# Shaping a nanobody against FabG

The nanobody covers a patch of FabG where a helix carrying hydrophobic and charged side chains lies beside strands and loops. The target is the 3-oxoacyl-(acyl-carrier-protein) reductase from the Bacteroidota/Chlorobiota group.

Target sequence: MNVININLGGTFRAIRSVLPFMYKKGFGRIINFSSIVAQKGVIGTSAYAASKSALWGMTKAIAAENAQKGITINNINLGYMNAGMTLNEVPENLREEIIKQNPSKKLGDLENVYKTVKYLMDTEYINGTSIDLNGGLL

Starting nanobody: QVQLQESGGGLVQAGGSLRLSCAASGSNFSEMIAGWYRQAPGKQREFVAISIGTWGGEAGSVKGRFTISRDNAKNTVYLQMNSLEPEDTAVYYCNVLQGPFSYWGQGTQVTVSA

The predicted pose of the binder on its target:
């Protein structure tokens, strides 16, 4: 599948390139993202679920392999955000439906992404996990 | 240690544009999560924009007018501010997260006159 290969392959290459540096420092924080909104628009719930599952498996393995090296690796799975990509890539007629279908009945605030990133950066005992930041969307 | 230097603020008339810069020194910028906050006198600090790797975005209150971008080769994050309104008057702060640490710049004043 193109979505799985692109997301996993790109994320894995980025991780591989930074790990030697983190080994030298004895410290690292890797945070991977998936999103229901891509540059081509909404990728659908099945593609979103597949992307999260592939990222989750890779993340668990890398977390276990590097746990004693001061490195944590975690995922943030983004739903619909009140941000430029969602607002620019999702047609207006779909935005109302997206909001109605979201359990929170609103788009996510980007400050919540910042807070979640800081939380993962600060919390060393969180390692190998995935956080759904999507207002209760599946 | 990461040190941040903001620039690009100033006085501008409503409808005008400014571009803020935040240059980071002392570390590899590609490892940093960067953002912009603002604080008007007597108000709480307000989130404006975030840049994470190749991903980023702006708060809904400034959507369509402000754009965050970064240049990893220059260790710099930018905030392009268009269609400025008097309500955008504030001190703008750059914030960078690296490892367990959060770094703040000293701020740059943006004043938008009617």
């Amino acid at each position: 599948m193109n979505v799985i290969n692109i997301n996993l392959g790109g994320t894995f290459r980025a991780i591989r390139s930074v790990l030697p540096f983190m080994y030298k420092k004895g410290f690292g924080r890797i945070i991977n993202f998936s999103s229901i909104v891509a540059q081509k628009g909404v990728i659908g719930t099945s593609a979103y679920a597949a992307s999260k599952s592939a990222l989750w498996g890779m993340t668990k393995a890398i977390a276990a392999e590097n746990a004693q090296k001061g490195i944590t690796i975690n995922n943030i799975n983004l739903g619909y955000m009140n941000a430029g990509m969602t607002l620019n890539e999702v047609p207006e007629n779909l935005r109302e439906e997206i909001i109605k279908q979201n359990p929170s009945k609103k788009l996510g605030d980007l400050e919540n992404v910042y807070k979640t990133v800081k939380y993962l950066m600060d919390t060393e005992y969180i390692n190998g996990t995935s956080i759904d930041l999507n207002g209760g969307l599946l | 240690q990461v040190q941040l230097q903001e620039s690009g603020g100033g006085l501008v008339q409503a409808g005008g544009s400014l571009r803020l810069s935040c240059a980071a020194s002392g570390s590899n910028f590609s490892e940093m999560i960067a953002g912009w906050y603002r604080q008007a006198p007597g108000k709480q600090r307000e989130f404006v924009a975030i840049s994470i790797g190749t991903w980023g975005g702006e708060a809904g209150s400034v959507k369509g007018r402000f754009t965050i971008s970064r240049d990893n080769a220059k260790n710099t994050v930018y905030l392009q501010m268009n269609s400025l309104e008097p309500e955008d008057t504030a001190v703008y702060y750059c914030n960078v997260l690296q490892g367990p640490f959060s770094y703040w710049g000293q701020g740059t004043q943006v004043t938008v006159s009617a």

Numbering runs sequentially along each chain, not by an antibody scheme. All structures and outcomes here are computed predictions, not measurements. Each variant is built on the best design so far, its parent.

## E31F/L97F

Compared with the starting design, this variant shows a large predicted gain in affinity. In CDR3, L97 lies against target Y114 and K118, whereas F97 reaches K118, M121 and D122. In CDR1, F31 finds target V3. The pose shifts, and the binder's G35 backbone gains a hydrogen bond to target Y114. The ring at 97 plausibly covers the helix better, though neither change is isolated. This becomes the parent.

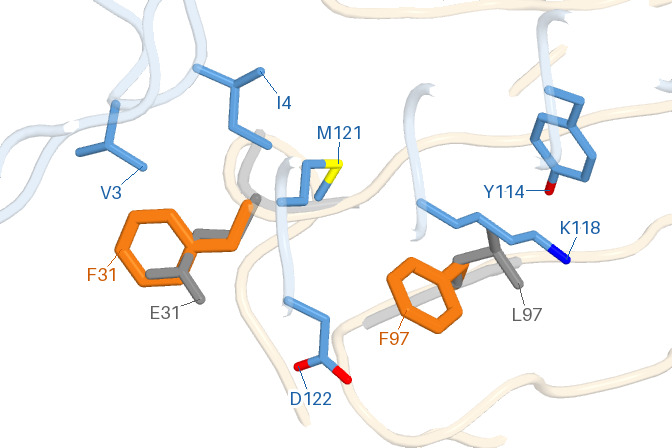
L97F and E31F near target V3, K118, M121 and D122, with old side chains gray, new ones orange and target residues blue. The close-ups each come from a single predicted structure, whose polar contacts are dashed; the discussion ignores those that don't recur across predictions.

## F31T/A34L/F97L

The computed verdict is strongly destabilizing for binding. T31 gives up packing against target V3, and L34 finds no lasting partner. L97 trades target D122 for Y114, and the binder's G35 hydrogen bond disappears. Several newly won contacts are thus undone, and the parent stays.

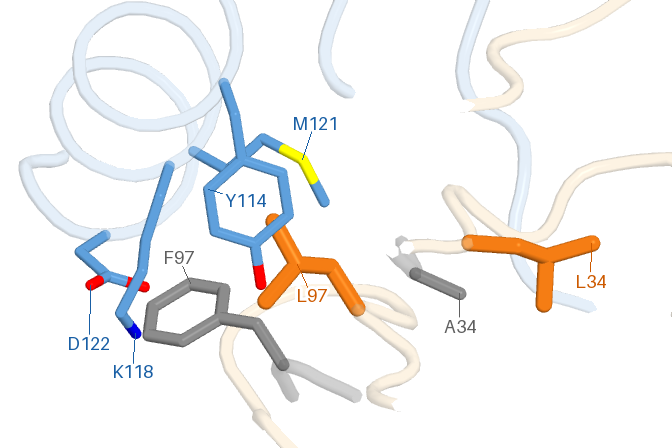
F97L and A34L beside target Y114, K118, M121 and D122.

## M32Y/W55M/P100Y

With these changes, the target is expected to be held far more weakly. No reliable pose emerges. In the parent, M32 and P100 only graze FabG, while W55 in CDR2 nestles among target I6, L8, F33, M85 and V113. Losing that broad ring is my first suspect.

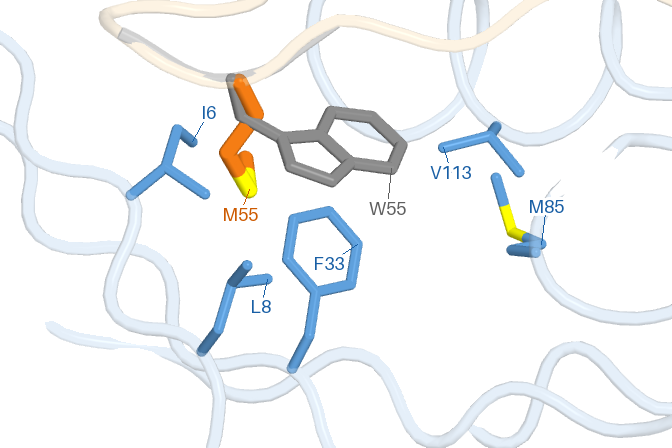
W55M overlaid on the parent's pose, among target I6, L8, F33, M85 and V113.

## S30T/G35N/I50R

Following these changes, predicted binding is much weaker, and the complex cannot be placed with confidence. The parent's I50 rests on target L110, V113 and Y114, an unpromising home for a charged arginine. N35 might also disturb the backbone hydrogen bond to that tyrosine.

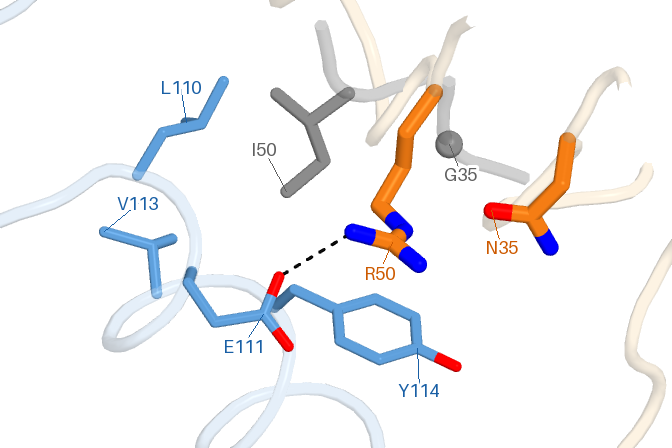
I50R and G35N near target L110, E111, V113 and Y114.

## G35L/G99H

This variant is predicted to bind about as strongly as the parent. H99 contacts target F27 and hydrogen-bonds to D122 and the M121 backbone. L35 replaces the hydrogen bond to target Y114 with packing, while binder I33 loses target V117 and K118. Gains and losses may cancel, and neither change is kept.

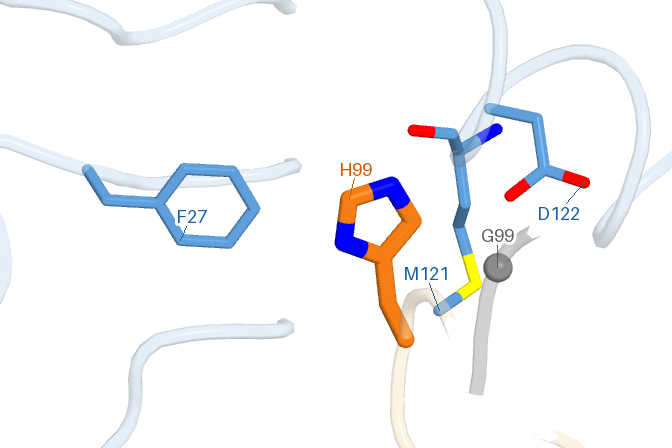
G99H beside target F27, M121 and D122.

## E58L/N95Y/P100T

Relative to the parent, modelled affinity falls sharply. Binder E58 pairs backbone to backbone with target G84, and N95 hydrogen-bonds to target Y114 and K118. The variant loses these bonds as the pose shifts. Y95 against target Y114 and T100 against target F27 apparently cannot compensate.

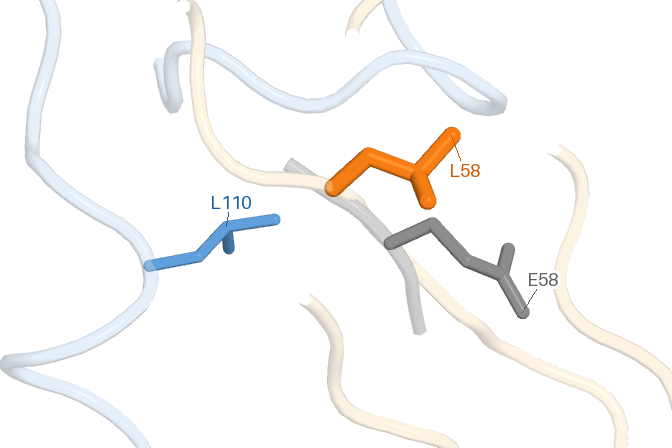
E58L beside target L110.

## F31W/I50W/G53S

The prediction here is strongly destabilizing for binding. Without a trustworthy pose, there are no new contacts to read. Tryptophan may be too bulky where I50 meets the target helix, although the other two changes could contribute.

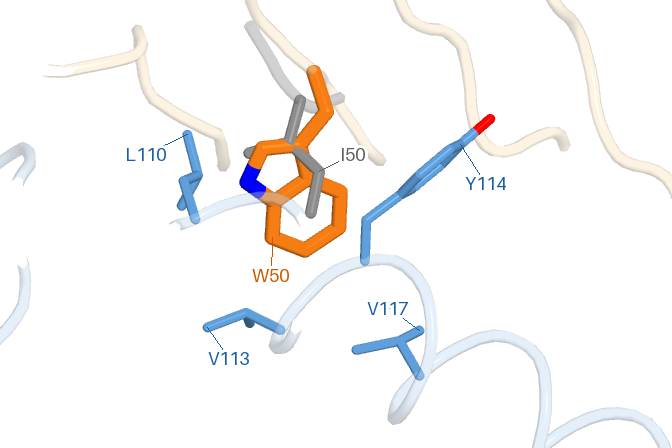
I50W near target L110, V113, Y114 and V117.

## F31I/G35W/P100T

Should these changes be adopted, the predicted hold on FabG becomes far weaker. Again the pose is unresolved. Position 35 faces target Y114 and accommodates leucine in an earlier variant, but tryptophan may crowd it. The parts played by I31 and T100 cannot be separated.

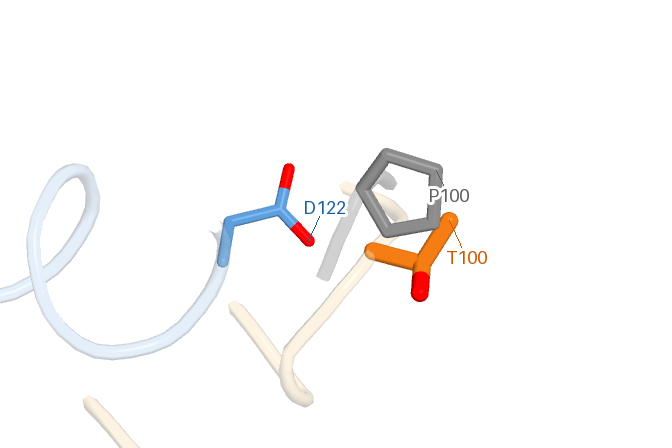
P100T overlaid on the parent's pose, near target D122.

## F31E/Q98T/G99V

After these changes, the nanobody is predicted to bind more strongly. The restored E31 keeps contact with target V3 and forms a salt bridge to K25. V99 packs against target F27 and M121, a hydrophobic patch that glycine leaves unused, while T98 has no stable contact. Phenylalanine at 31 therefore looks dispensable. All three changes carry forward.

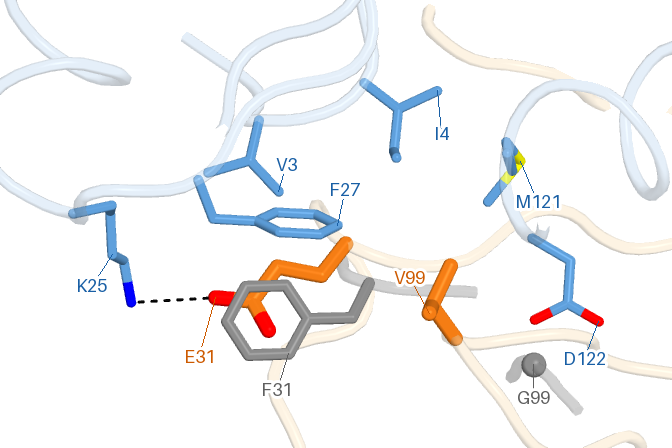
F31E and G99V with target V3, K25, F27 and M121.

## G57D/P100G/F101S

This variant probably binds more strongly, by the computed comparison. Where G57 only brushes target L110, D57 lies along the target's A83, G84 and M85, hydrogen-bonding to the backbone of the latter two. A short carboxylate is well suited to exposed backbone amides. The G100 backbone bonds to target D122, and S101 stays unengaged. This is the new parent.

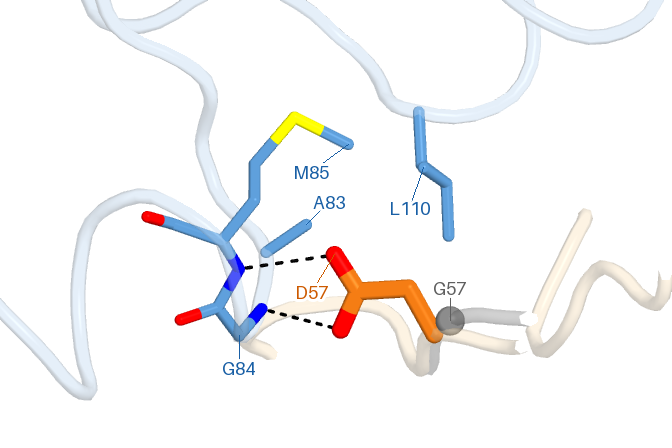
G57D beside target A83, G84, M85 and L110.

## E31F/A59F/S102Y

Against that parent, this variant shows a large predicted loss of affinity. F59 gains packing on target L110, and Y102 on target Y114 and K118. However, F31 loses target V3, and the hydrogen bonds from binder G35 to target Y114 and binder D57 to target G84 disappear. The added rings may unsettle the existing fit.

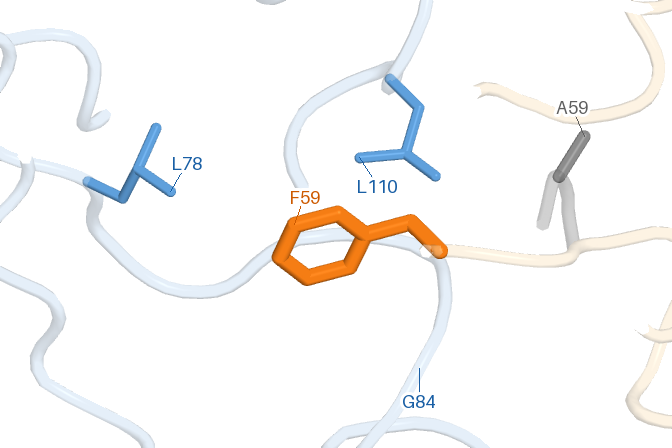
A59F near target L78, G84 and L110, with the parent overlaid on the new pose.

## D57G/E58Y/F97L

This combination is computed to be strongly destabilizing for binding. G57 surrenders the hydrogen bonds to target G84 and M85, and L97 no longer reaches target V117. Y58 preserves the backbone pairing with target G84, so the other two changes are the likelier causes.

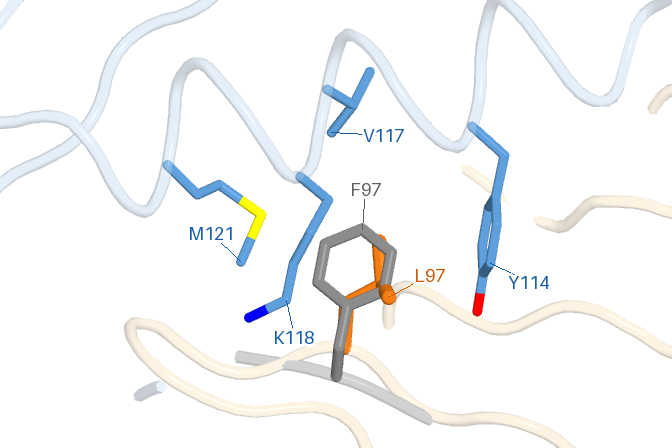
F97L against target Y114, V117, K118 and M121.

## W55R/A59W

With this pair, FabG is expected to be held much more weakly. R55 loses the tryptophan's contacts with target L8 and M85, and W59 gains nothing steady. The pose shifts and binder D57 loses its hydrogen bonds. Charge in a hydrophobic site, bulk at 59, or both could be responsible.

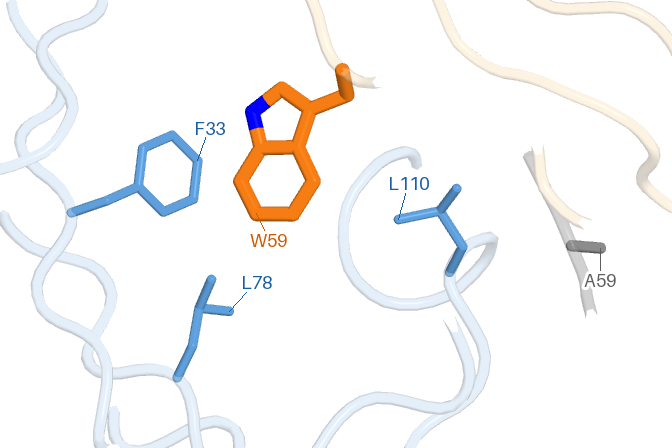
A59W near target F33, L78 and L110, with the parent overlaid on the new pose.

## A34F/T98S/S102Y

Following these changes, modelled binding is about as strong as before. Binder positions 34 and 98 remain marginal to the interface, and Y102 adds packing on target K118 without evident benefit. This suggests that S102Y alone does not explain the earlier loss with E31F/A59F/S102Y. The parent is retained.

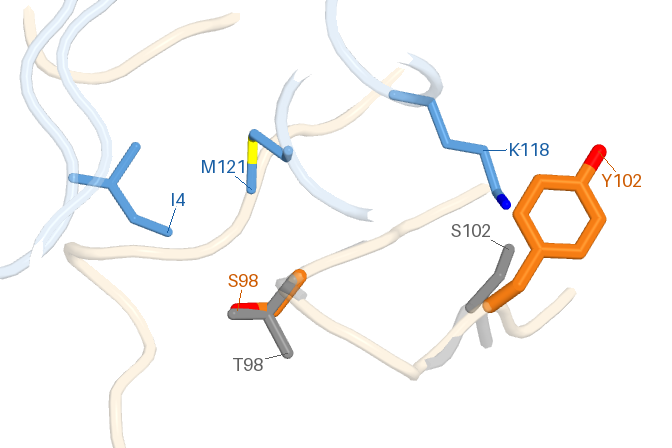
T98S and S102Y near target I4, K118 and M121.

## I52L/D57N/N95D

This variant is predicted to bind far less strongly. L52 keeps target I6 and V117 and adds F33. N57 retains the hydrogen bond to target G84 but loses the one to M85. D95 still bonds to target Y114, but its packing and backbone bond go, as does the bond from binder G35. The thinner polar network is the likely cost.

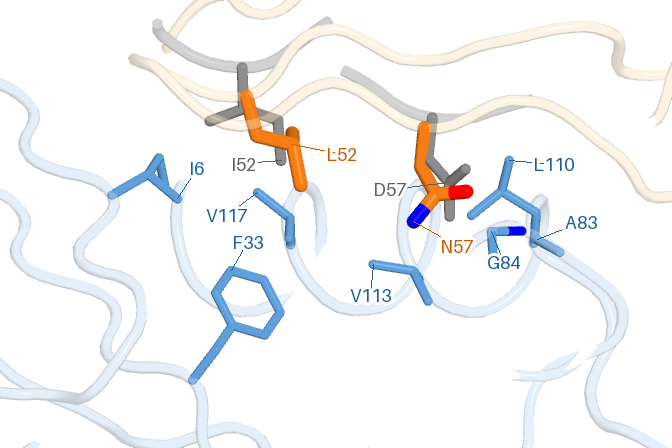
D57N and I52L with target I6, F33, G84, L110 and V117.

## The resulting design and what FabG favors

The best design is G57D/L97F/Q98T/G99V/P100G/F101S, predicted to bind far better than the starting nanobody.

Final sequence: QVQLQESGGGLVQAGGSLRLSCAASGSNFSEMIAGWYRQAPGKQREFVAISIGTWGDEAGSVKGRFTISRDNAKNTVYLQMNSLEPEDTAVYYCNVFTVGSSYWGQGTQVTVSA

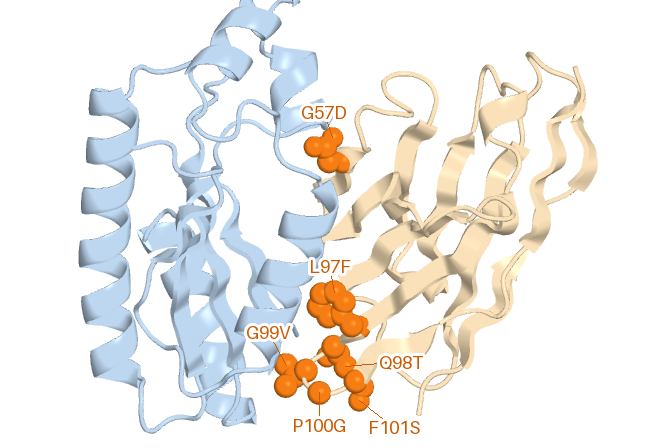
The final complex, with FabG pale blue, the nanobody pale orange and side chains that differ from the start as orange spheres.

The predictions favor hydrophobic cover along the target helix from L110 to M121, supplied by binder I33, F47, I50 and F97. Binder W55 extends that cover to target L8 and M85, and V99 extends it to target F27. They also favor compact hydrogen-bonding partners: binder G35 and N95 at target Y114, D57 and the backbone of 58 around target G84, and the G100 backbone at target D122.

Binder positions 34, 98 and 102 appear tolerant. The predictions disfavor arginine at 50 or 55, large rings at 35, 50 or 59, and replacing W55, D57, N95 or F97. Because the changes come in groups, these preferences are inferences, but added packing repeatedly fails to help when established hydrogen bonds are lost with it.